# Minibinder changes against UTP--glucose-1-phosphate uridylyltransferase

The target was UTP--glucose-1-phosphate uridylyltransferase from a Deltaproteobacteria bacterium.

Target sequence: MSTPLRKAVIPAAGKGTRLLPLTESFPKEMLSVRGHPMIYYTLREAVLSGVEEVYIVVSRRKGPLWRYLEGEWARDLEGQGGDLPRLELIEQPEPKGSGEALWRVRELVENGPFAWMMPDFVLFGDRPPLVQMLEAFGRYGADVVGLLEITKGRERLFGNVGLVKGEFLSEGVMVIKDLSGKAPGTLPMGGERVYKAVGRWILSPSIFPLLLQTRGKGEWDDTPALQELCRRQRVLGVLLKGEGFDVGNLAGYRAACLDGASGRC

Starting minibinder sequence: GDDDDDGVRELKFVFRYEKNGKKKTRKLYLEIENETEQEVIDLVLIFAETFEKYLGVKFDREEIKEEVKKLLK

Backbone model:
Amino acid sequence: MSTPLRKAVIPAAGKGTRLLPLTESFPKEMLSVRGHPMIYYTLREAVLSGVEEVYIVVSRRKGPLWRYLEGEWARDLEGQGGDLPRLELIEQPEPKGSGEALWRVRELVENGPFAWMMPDFVLFGDRPPLVQMLEAFGRYGADVVGLLEITKGRERLFGNVGLVKGEFLSEGVMVIKDLSGKAPGTLPMGGERVYKAVGRWILSPSIFPLLLQTRGKGEWDDTPALQELCRRQRVLGVLLKGEGFDVGNLAGYRAACLDGASGRC
Amino acid sequence: GDDDDDGVRELKFVFRYEKNGKKKTRKLYLEIENETEQEVIDLVLIFAETFEKYLGVKFDREEIKEEVKKLLK
């Protein structure tokens, strides 16, 4: 008997990297990827995964994003094969890090498992990432992260995701042994297959004590807590099928746009 | 153009346009390190398309290509 996944959290208040959208005061989550704003794909995934409640942590300083989330998103997603979730905007007035964003919503999601979804990860294919991850979550009852295998020539496309090491439990499902920090362009010596964690997690509330324990002096990042989670308990990595892109990375954003049918964003 | 002795260059593009009879500019700052000329061209064109869409204007794509090539010489 599996625990249903009813809730998702999306952090969208950060400044991001030095991508071009930052110099224009335009939210990266509203940048077009294959004809839709980046955030559309994350919301579509929530719809297709049967998520009932979505909490988006966002700043009113991101006007175009805030306006999209107030109504236009629902029109874009109508008829996508699932009921629209209730969408609640949680204000983070200043970018204080993804860990603070997650901490800010803890009381809304502390009663069970939830999805933690970065809007700058986009995957094209037959099945959304969360749908693929729910199979492992339901079967094994462990926290889950989405993985992509990084093939030769695509190393720089995934600049802000961590390297994963572990042992496969079954086809496409890995028991995570180690999650590194960000490792752009890094390949292991000897031609080993490289797997990177993407911004898709199914988490239990046990992440919240770890968020506090791993908080550093700078912006409150979620990665140290996720690393500690992998050290303290069984976390499964699901090797995602489809074309995944890190669109918060300049090279990845370019690839996501140009590999589409139109060759344009 | 930027002077770059450490392998990282910062390129600045100024897009000039007119909207509602007023002359305006938008600036694009792009850090490059190992990107090829074509990769840089592609990125600038992608961001120009973004400006066109949200500003309701049109830029000369061939001019953009030529300006990128000049800056990368």

All structures and outcomes described here were predicted by computation, and none was checked by experiment.

## Leu43Arg

Leu43Arg, in the binder's first helix, lowered predicted affinity relative to the starting design. The change replaced a hydrophobic side chain with a long, positively charged one. Neither design had a reliable placement on the target, so no particular contact could be blamed.

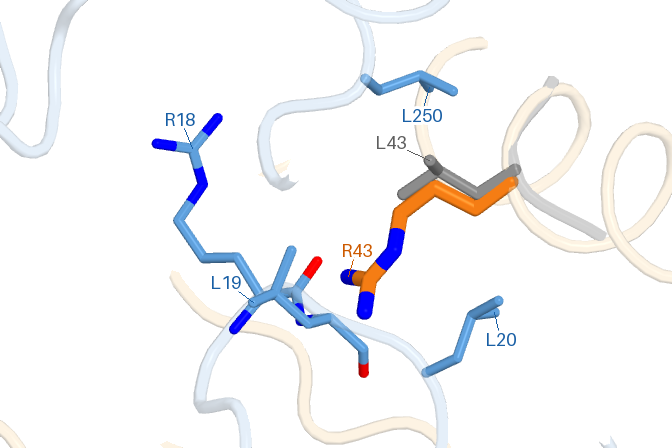
Leu43Arg near target Arg18, Leu19, Leu20 and Leu250, with the old binder overlaid on the new pose, the old side chain gray, the new one orange and target residues blue. Here and below, any dashes link polar atoms that lie close in one sampled model; the text goes by what most predictions agree on, which may be fewer bonds.

## Tyr54Ile

Predicted binding was essentially unchanged by Tyr54Ile. Further along the same helix, an aromatic ring and its hydroxyl gave way to a branched hydrocarbon. The binding mode stayed uncertain, and the starting design remained the current lead.

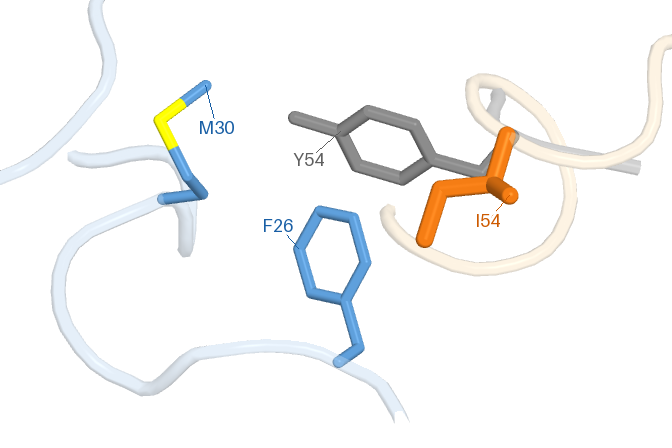
Tyr54Ile with target Phe26 and Met30.

## Glu39Lys

The Glu39Lys mutant was a poorer predicted binder than the current lead. It reversed a charge early in the first helix, but without a trustworthy pose the loss could not be traced to a partner on the target.

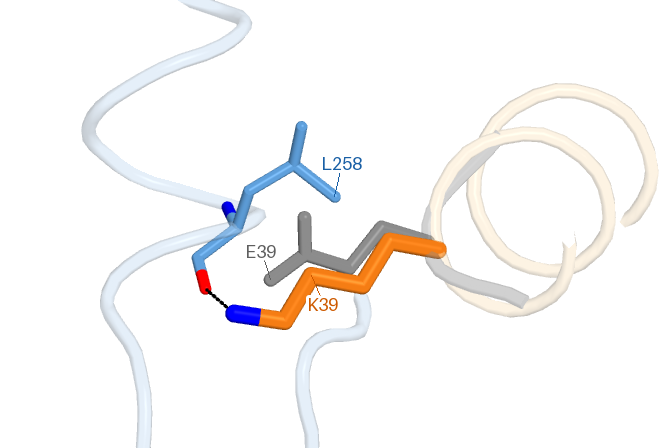
Glu39Lys near target Leu258, with the old binder overlaid on the new pose.

## Lys27Ser

With Lys27Ser, computed binding stayed about level. Shortening this side chain on the binder's second strand removed a positive charge and left the placement on the target unresolved. The change was not kept.

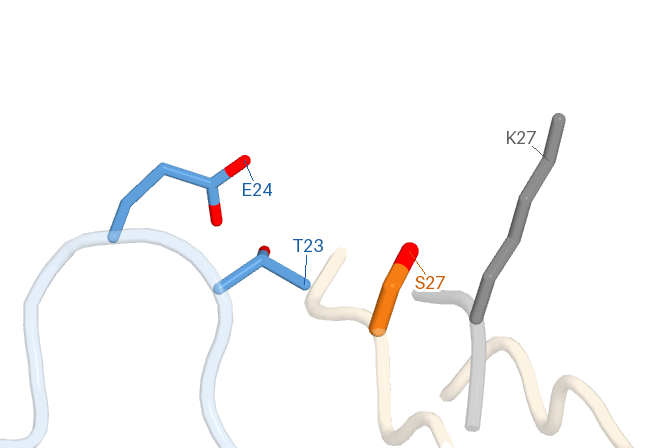
Lys27Ser with target Thr23 and Glu24.

## Tyr54Asn

Tyr54Asn ranked about the same as the current lead. A small polar amide thus fared like the hydrophobic isoleucine before it. Because none of these designs docked convincingly, the ties said little about what position 54 might do in a well-formed interface.

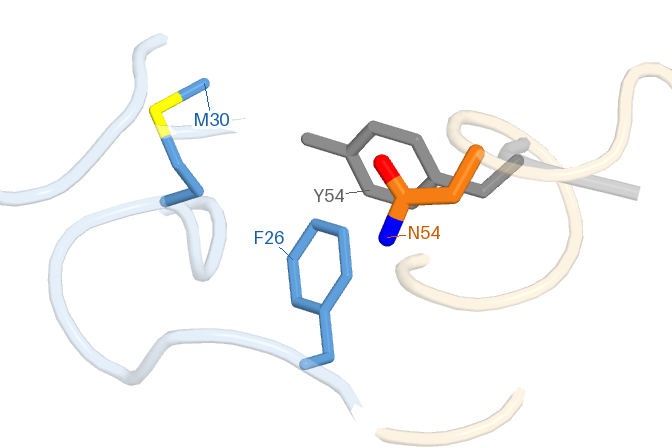
Tyr54Asn with target Phe26 and Met30.

## Ile46Gln

Computed binding went down with Ile46Gln. The change put a polar amide in place of a hydrophobic side chain in the first helix. Again there were no dependable contacts to compare, and the starting design stayed in the lead.

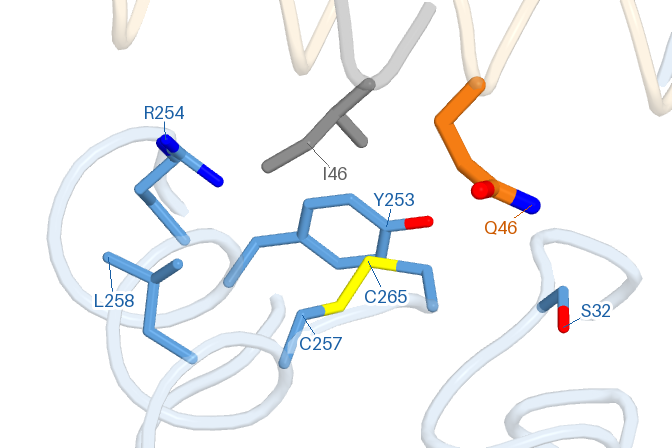
Ile46Gln with target Ser32, Tyr253, Arg254, Cys257, Leu258 and Cys265.

## Phe47Ile/Glu49Lys

Predicted affinity rose sharply with Phe47Ile/Glu49Lys, and this mutant became the current lead. The binder now had a well-defined pose, with both new residues of its first helix touching the target. Ile47 rested against target Leu22, a natural hydrophobic pairing, while Lys49 lay against Cys265 at the end of the target chain. The smaller side chain at 47 or the reversed charge at 49 could have helped, but since they arrived together, neither could be credited alone.

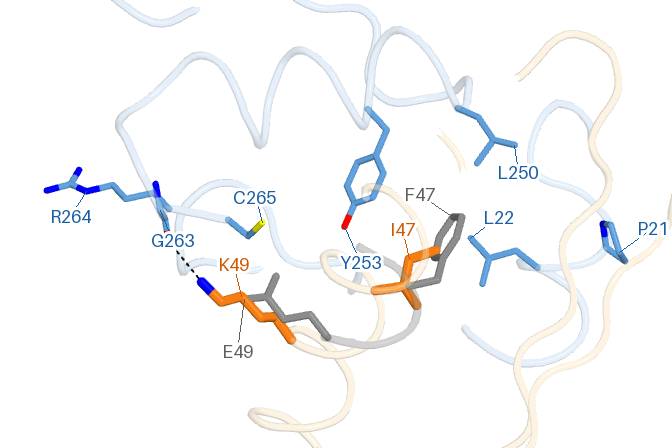
Phe47Ile/Glu49Lys with target Pro21, Leu22, Leu250, Tyr253 and Gly263 to Cys265.

## Ile46Asn

Ile46Asn ranked far lower than the current lead. Ile46 had nestled among target Tyr253, Arg254, Cys257, Leu258 and Cys265, a largely hydrophobic patch centered on a helix. With asparagine, the binder no longer held a reliable pose. Burying an amide is costly when it finds no hydrogen-bond partners, which probably explained this loss and also fitted the earlier glutamine result.

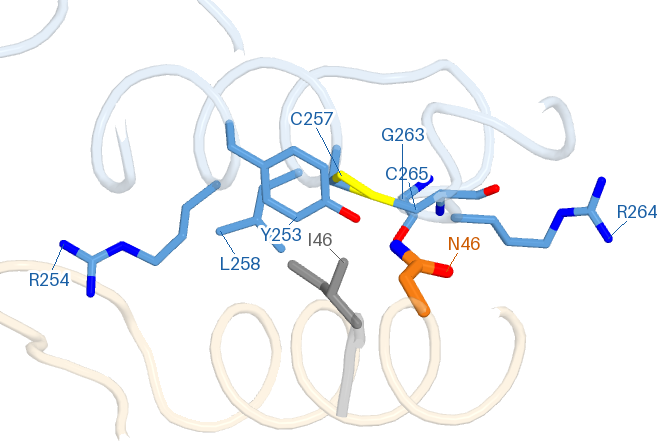
Ile46Asn with target Tyr253, Arg254, Cys257, Leu258 and Gly263 to Cys265.

## Lys27Thr

Lys27Thr left predicted binding much as it was and was not retained. The old lysine and the new threonine each only grazed target Ser25. This strand position appeared to sit at the fringe of the interface, where side-chain identity mattered little.

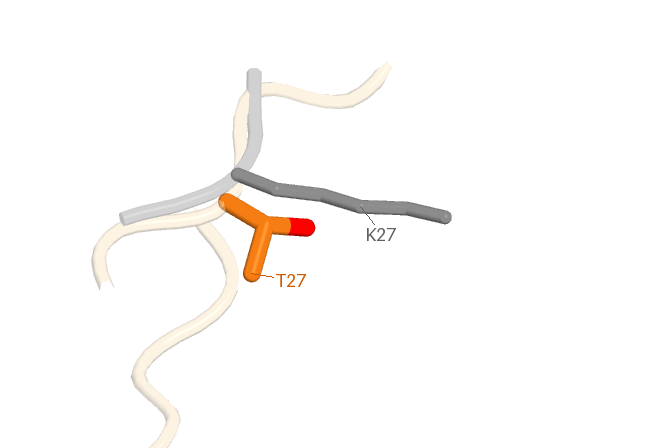
Lys27Thr, with no target residue close enough to be drawn.

## Ile46Leu

Ile46Leu was a better predicted binder and took over as the current lead. Leucine met the same target residues as isoleucine had: Tyr253, Arg254, Cys257, Leu258 and Cys265. Elsewhere, a backbone hydrogen bond between binder Tyr29 and target Leu22 disappeared, so the contacts alone did not account for the gain. Leucine keeps the hydrophobic character that the two amides lacked, and it branches farther from the backbone than isoleucine, which may have suited both the binder's helix and the shape of the patch.

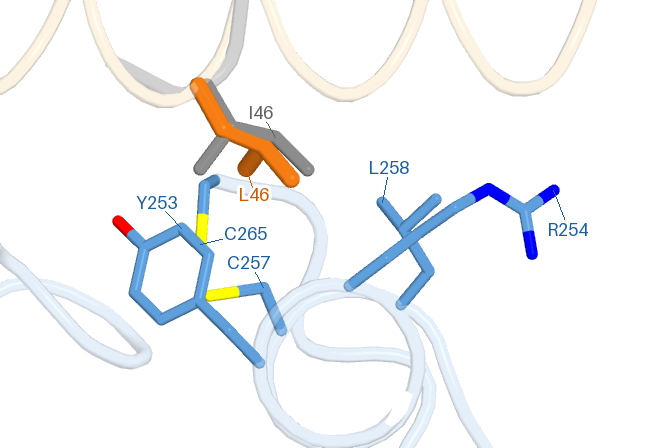
Ile46Leu with target Tyr253, Arg254, Cys257, Leu258 and Cys265.

## Leu30Phe

Predicted binding was greatly reduced by Leu30Phe. On the binder's second strand, Leu30 had only brushed target Pro21 and Leu250, whereas phenylalanine pressed more firmly on Leu250. Closer contact therefore did not mean a better design. The larger, rigid ring may have crowded the interface or disturbed the binder's own packing.

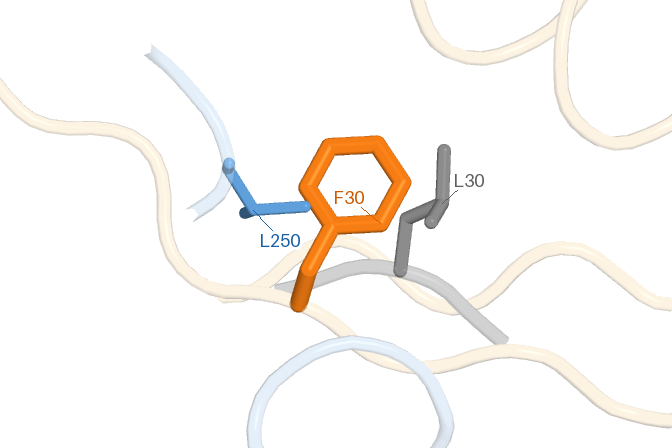
Leu30Phe with target Leu250.

## Glu39Trp/Thr50Tyr

The Glu39Trp/Thr50Tyr mutant ranked lower than the current lead. Glu39 had leaned on target Arg254; tryptophan kept that contact, reached Ala251 and added a backbone hydrogen bond with Arg254. Thr50 had sat against target Phe26 and Leu31 while hydrogen-bonding to the backbone of Ser32. Tyrosine extended the packing to target Leu22 but lost that bond.

The whole pose also moved. Binder Arg26 gained a salt bridge with target Glu24, and binder Glu31 a backbone hydrogen bond with target Arg156. Meanwhile, binder Tyr29, Asp42 and Leu43 lost their packing against target Pro21, Arg254 and Leu250, respectively. The added aromatic bulk plausibly pushed the binder out of a better fit, though the two changes could not be judged separately.

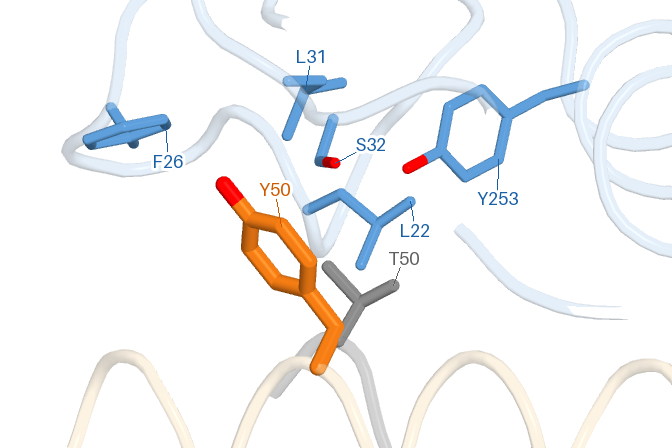
Thr50Tyr with target Leu22, Phe26, Leu31, Ser32 and Tyr253, with the old binder overlaid on the new pose.

## Phe51Pro

With Phe51Pro, predicted affinity fell steeply. Binder Phe51 had packed against target Phe26, and the mutant had no dependable pose. Proline removed that aromatic pairing, and it also lacks the backbone NH needed for a helix's hydrogen bonds. The loss could therefore have reflected a damaged helix as much as a missing contact.

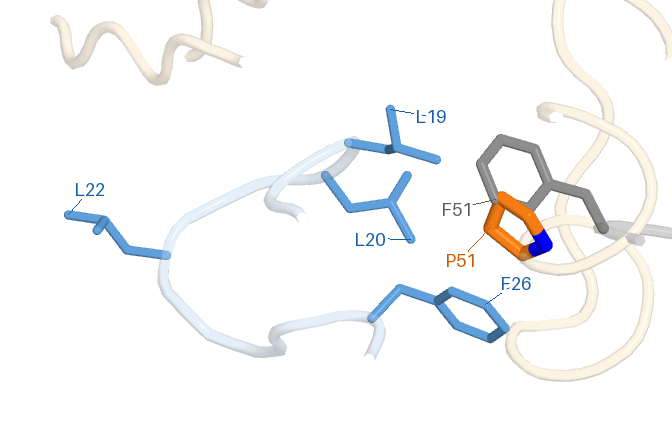
Phe51Pro with target Leu19, Leu20, Leu22 and Phe26.

## Glu31Ser/Asp42Tyr

Glu31Ser/Asp42Tyr was a much poorer predicted binder than the current lead. Glu31, on the second strand, had touched target Pro21. Asp42, on the first helix, had lain against target Arg254 and Leu258 and formed a salt bridge with the arginine. Once both acids were gone, the pose became uncertain. Losing the salt bridge was a plausible cause, but the serine may also have contributed.

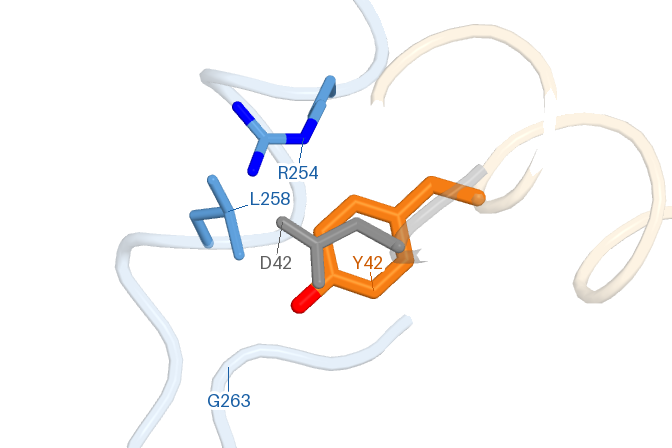
Asp42Tyr with target Arg254, Leu258 and Gly263.

## Ile47Phe/Lys53Thr

Computed binding held roughly steady with Ile47Phe/Lys53Thr, and the current lead stayed in place. Ile47 had contacted target Leu22, while the restored phenylalanine also reached Leu31, Leu250 and Tyr253. The backbone hydrogen bond between binder Tyr29 and target Leu22 returned. At position 53, threonine gave up the lysine's hydrogen bond to the backbone of target Gly35 and made no lasting contact of its own. These gains and losses may have canceled, or each may have mattered little.

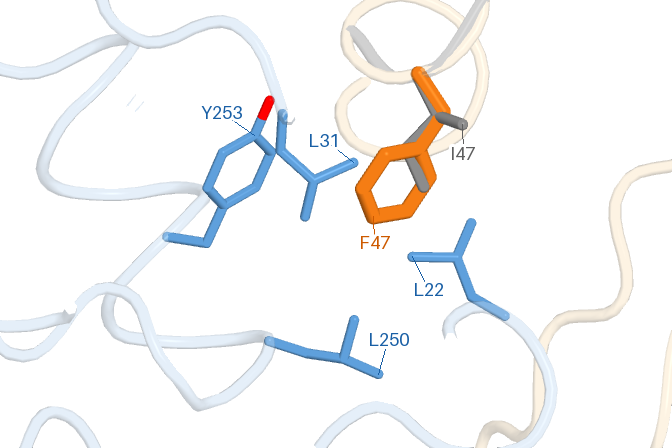
Ile47Phe with target Leu22, Leu31, Leu250 and Tyr253.

## Tyr29Glu

Predicted binding was improved by Tyr29Glu, which became the current lead. The tyrosine, on the second strand, had rested on target Pro21, whereas glutamate only skimmed the target from Arg18 through Leu22. Such light contacts did not clearly explain the improvement. A negative charge near target Arg18 may have been favorable, although no salt bridge appeared between them.

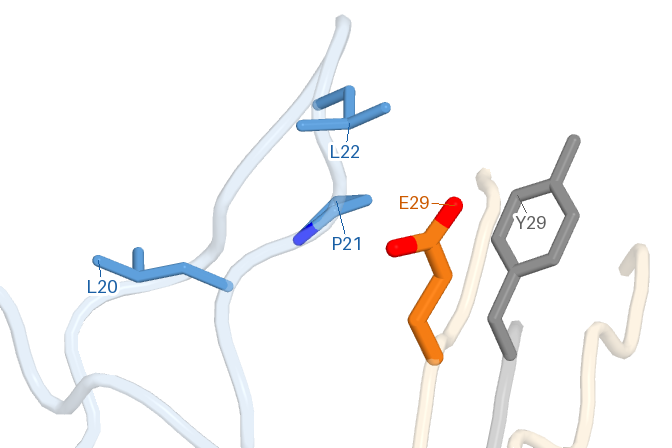
Tyr29Glu with target Leu20, Pro21 and Leu22.

## Leu30Phe alongside Glu29

Leu30Phe, now made next to Glu29, lowered predicted affinity. Both leucine and phenylalanine packed against target Leu250, so the ring gained no new partner. The drop was less severe than before, but two losses in different backgrounds suggested that this position was better served by leucine's smaller, more adaptable shape.

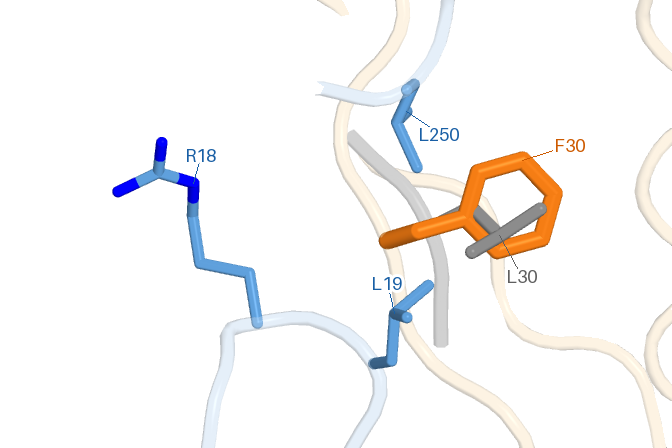
Leu30Phe with target Arg18, Leu19 and Leu250.

## Ile47Phe

On its own, Ile47Phe ranked about level with the current lead and was not kept. In this background Ile47 touched target Leu31, and phenylalanine added Leu22, Leu250 and Tyr253. Binder Leu28 and Leu30 gained packing against target Leu22, and binder Glu29 formed a backbone hydrogen bond with it, while binder Tyr54 lost its hydrogen bond to target Arg67.

Position 47 thus seemed to accept either hydrophobic residue. That hinted that Glu49Lys had mattered in the earlier large gain, although it was never tried alone and the background had since changed.

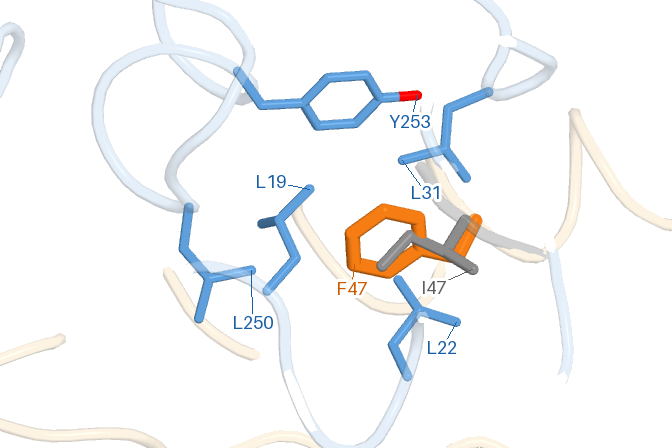
Ile47Phe with target Leu19, Leu22, Leu31, Leu250 and Tyr253.

## The final design

The best design overall carried Tyr29Glu/Ile46Leu/Phe47Ile/Glu49Lys. It was a far better predicted binder than the starting design, and its interface was modelled with confidence.

Final sequence: GDDDDDGVRELKFVFRYEKNGKKKTRKLELEIENETEQEVIDLVLLIAKTFEKYLGVKFDREEIKEEVKKLLK

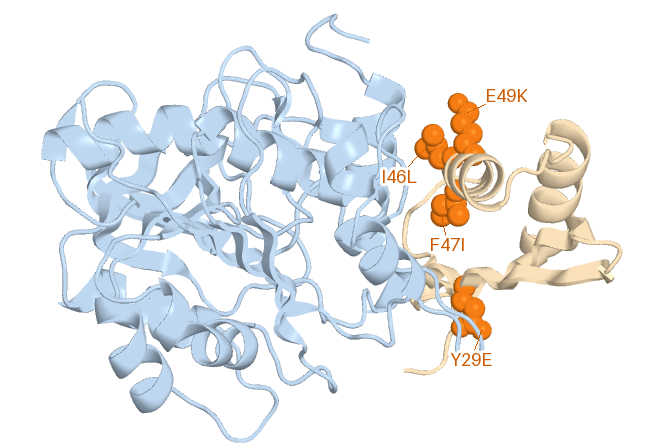
The final complex, with the target in pale blue, the binder in pale orange and side chains that differ from the start as orange spheres.

## What this target wants from a binder

The predictions favored a helix presenting hydrophobic side chains to two neighboring target surfaces. On one, binder Leu46 fitted against target Tyr253, Arg254, Cys257 and Leu258, with binder Leu43 and the strand residue Leu30 covering target Leu250. On the other, binder Ile47 met target Leu31, Phe51 met target Phe26, and Thr50 touched both. Leucine was the best residue tried at 46, while isoleucine and phenylalanine served about equally at 47.

Polar contacts surrounded this core. Binder Glu39 and Asp42 formed salt bridges with target Arg156 and Arg254, respectively, and binder Glu31 lay against target Arg18. Binder Thr50 and Lys53 hydrogen-bonded to the target backbone at Ser32 and Gly35, though Lys53 appeared replaceable. Binder Tyr54 packed on target Phe26 and Pro64 and hydrogen-bonded to Arg67, but its importance was never probed in a settled pose. Glutamate was preferred to tyrosine at 29, and Lys49 seemed worth keeping despite having no clear contact in the final model. Position 27 tolerated small polar residues.

The predictions argued against polar amides at 46, arginine at 43, lysine at 39, phenylalanine at 30 and proline at 51. They also disfavored the paired changes that placed aromatic rings at 39 and 50 or removed the acids at 31 and 42. Overall, they favored moderately sized hydrophobic side chains in the center and acidic ones facing the target's arginines, with no reward for extra bulk.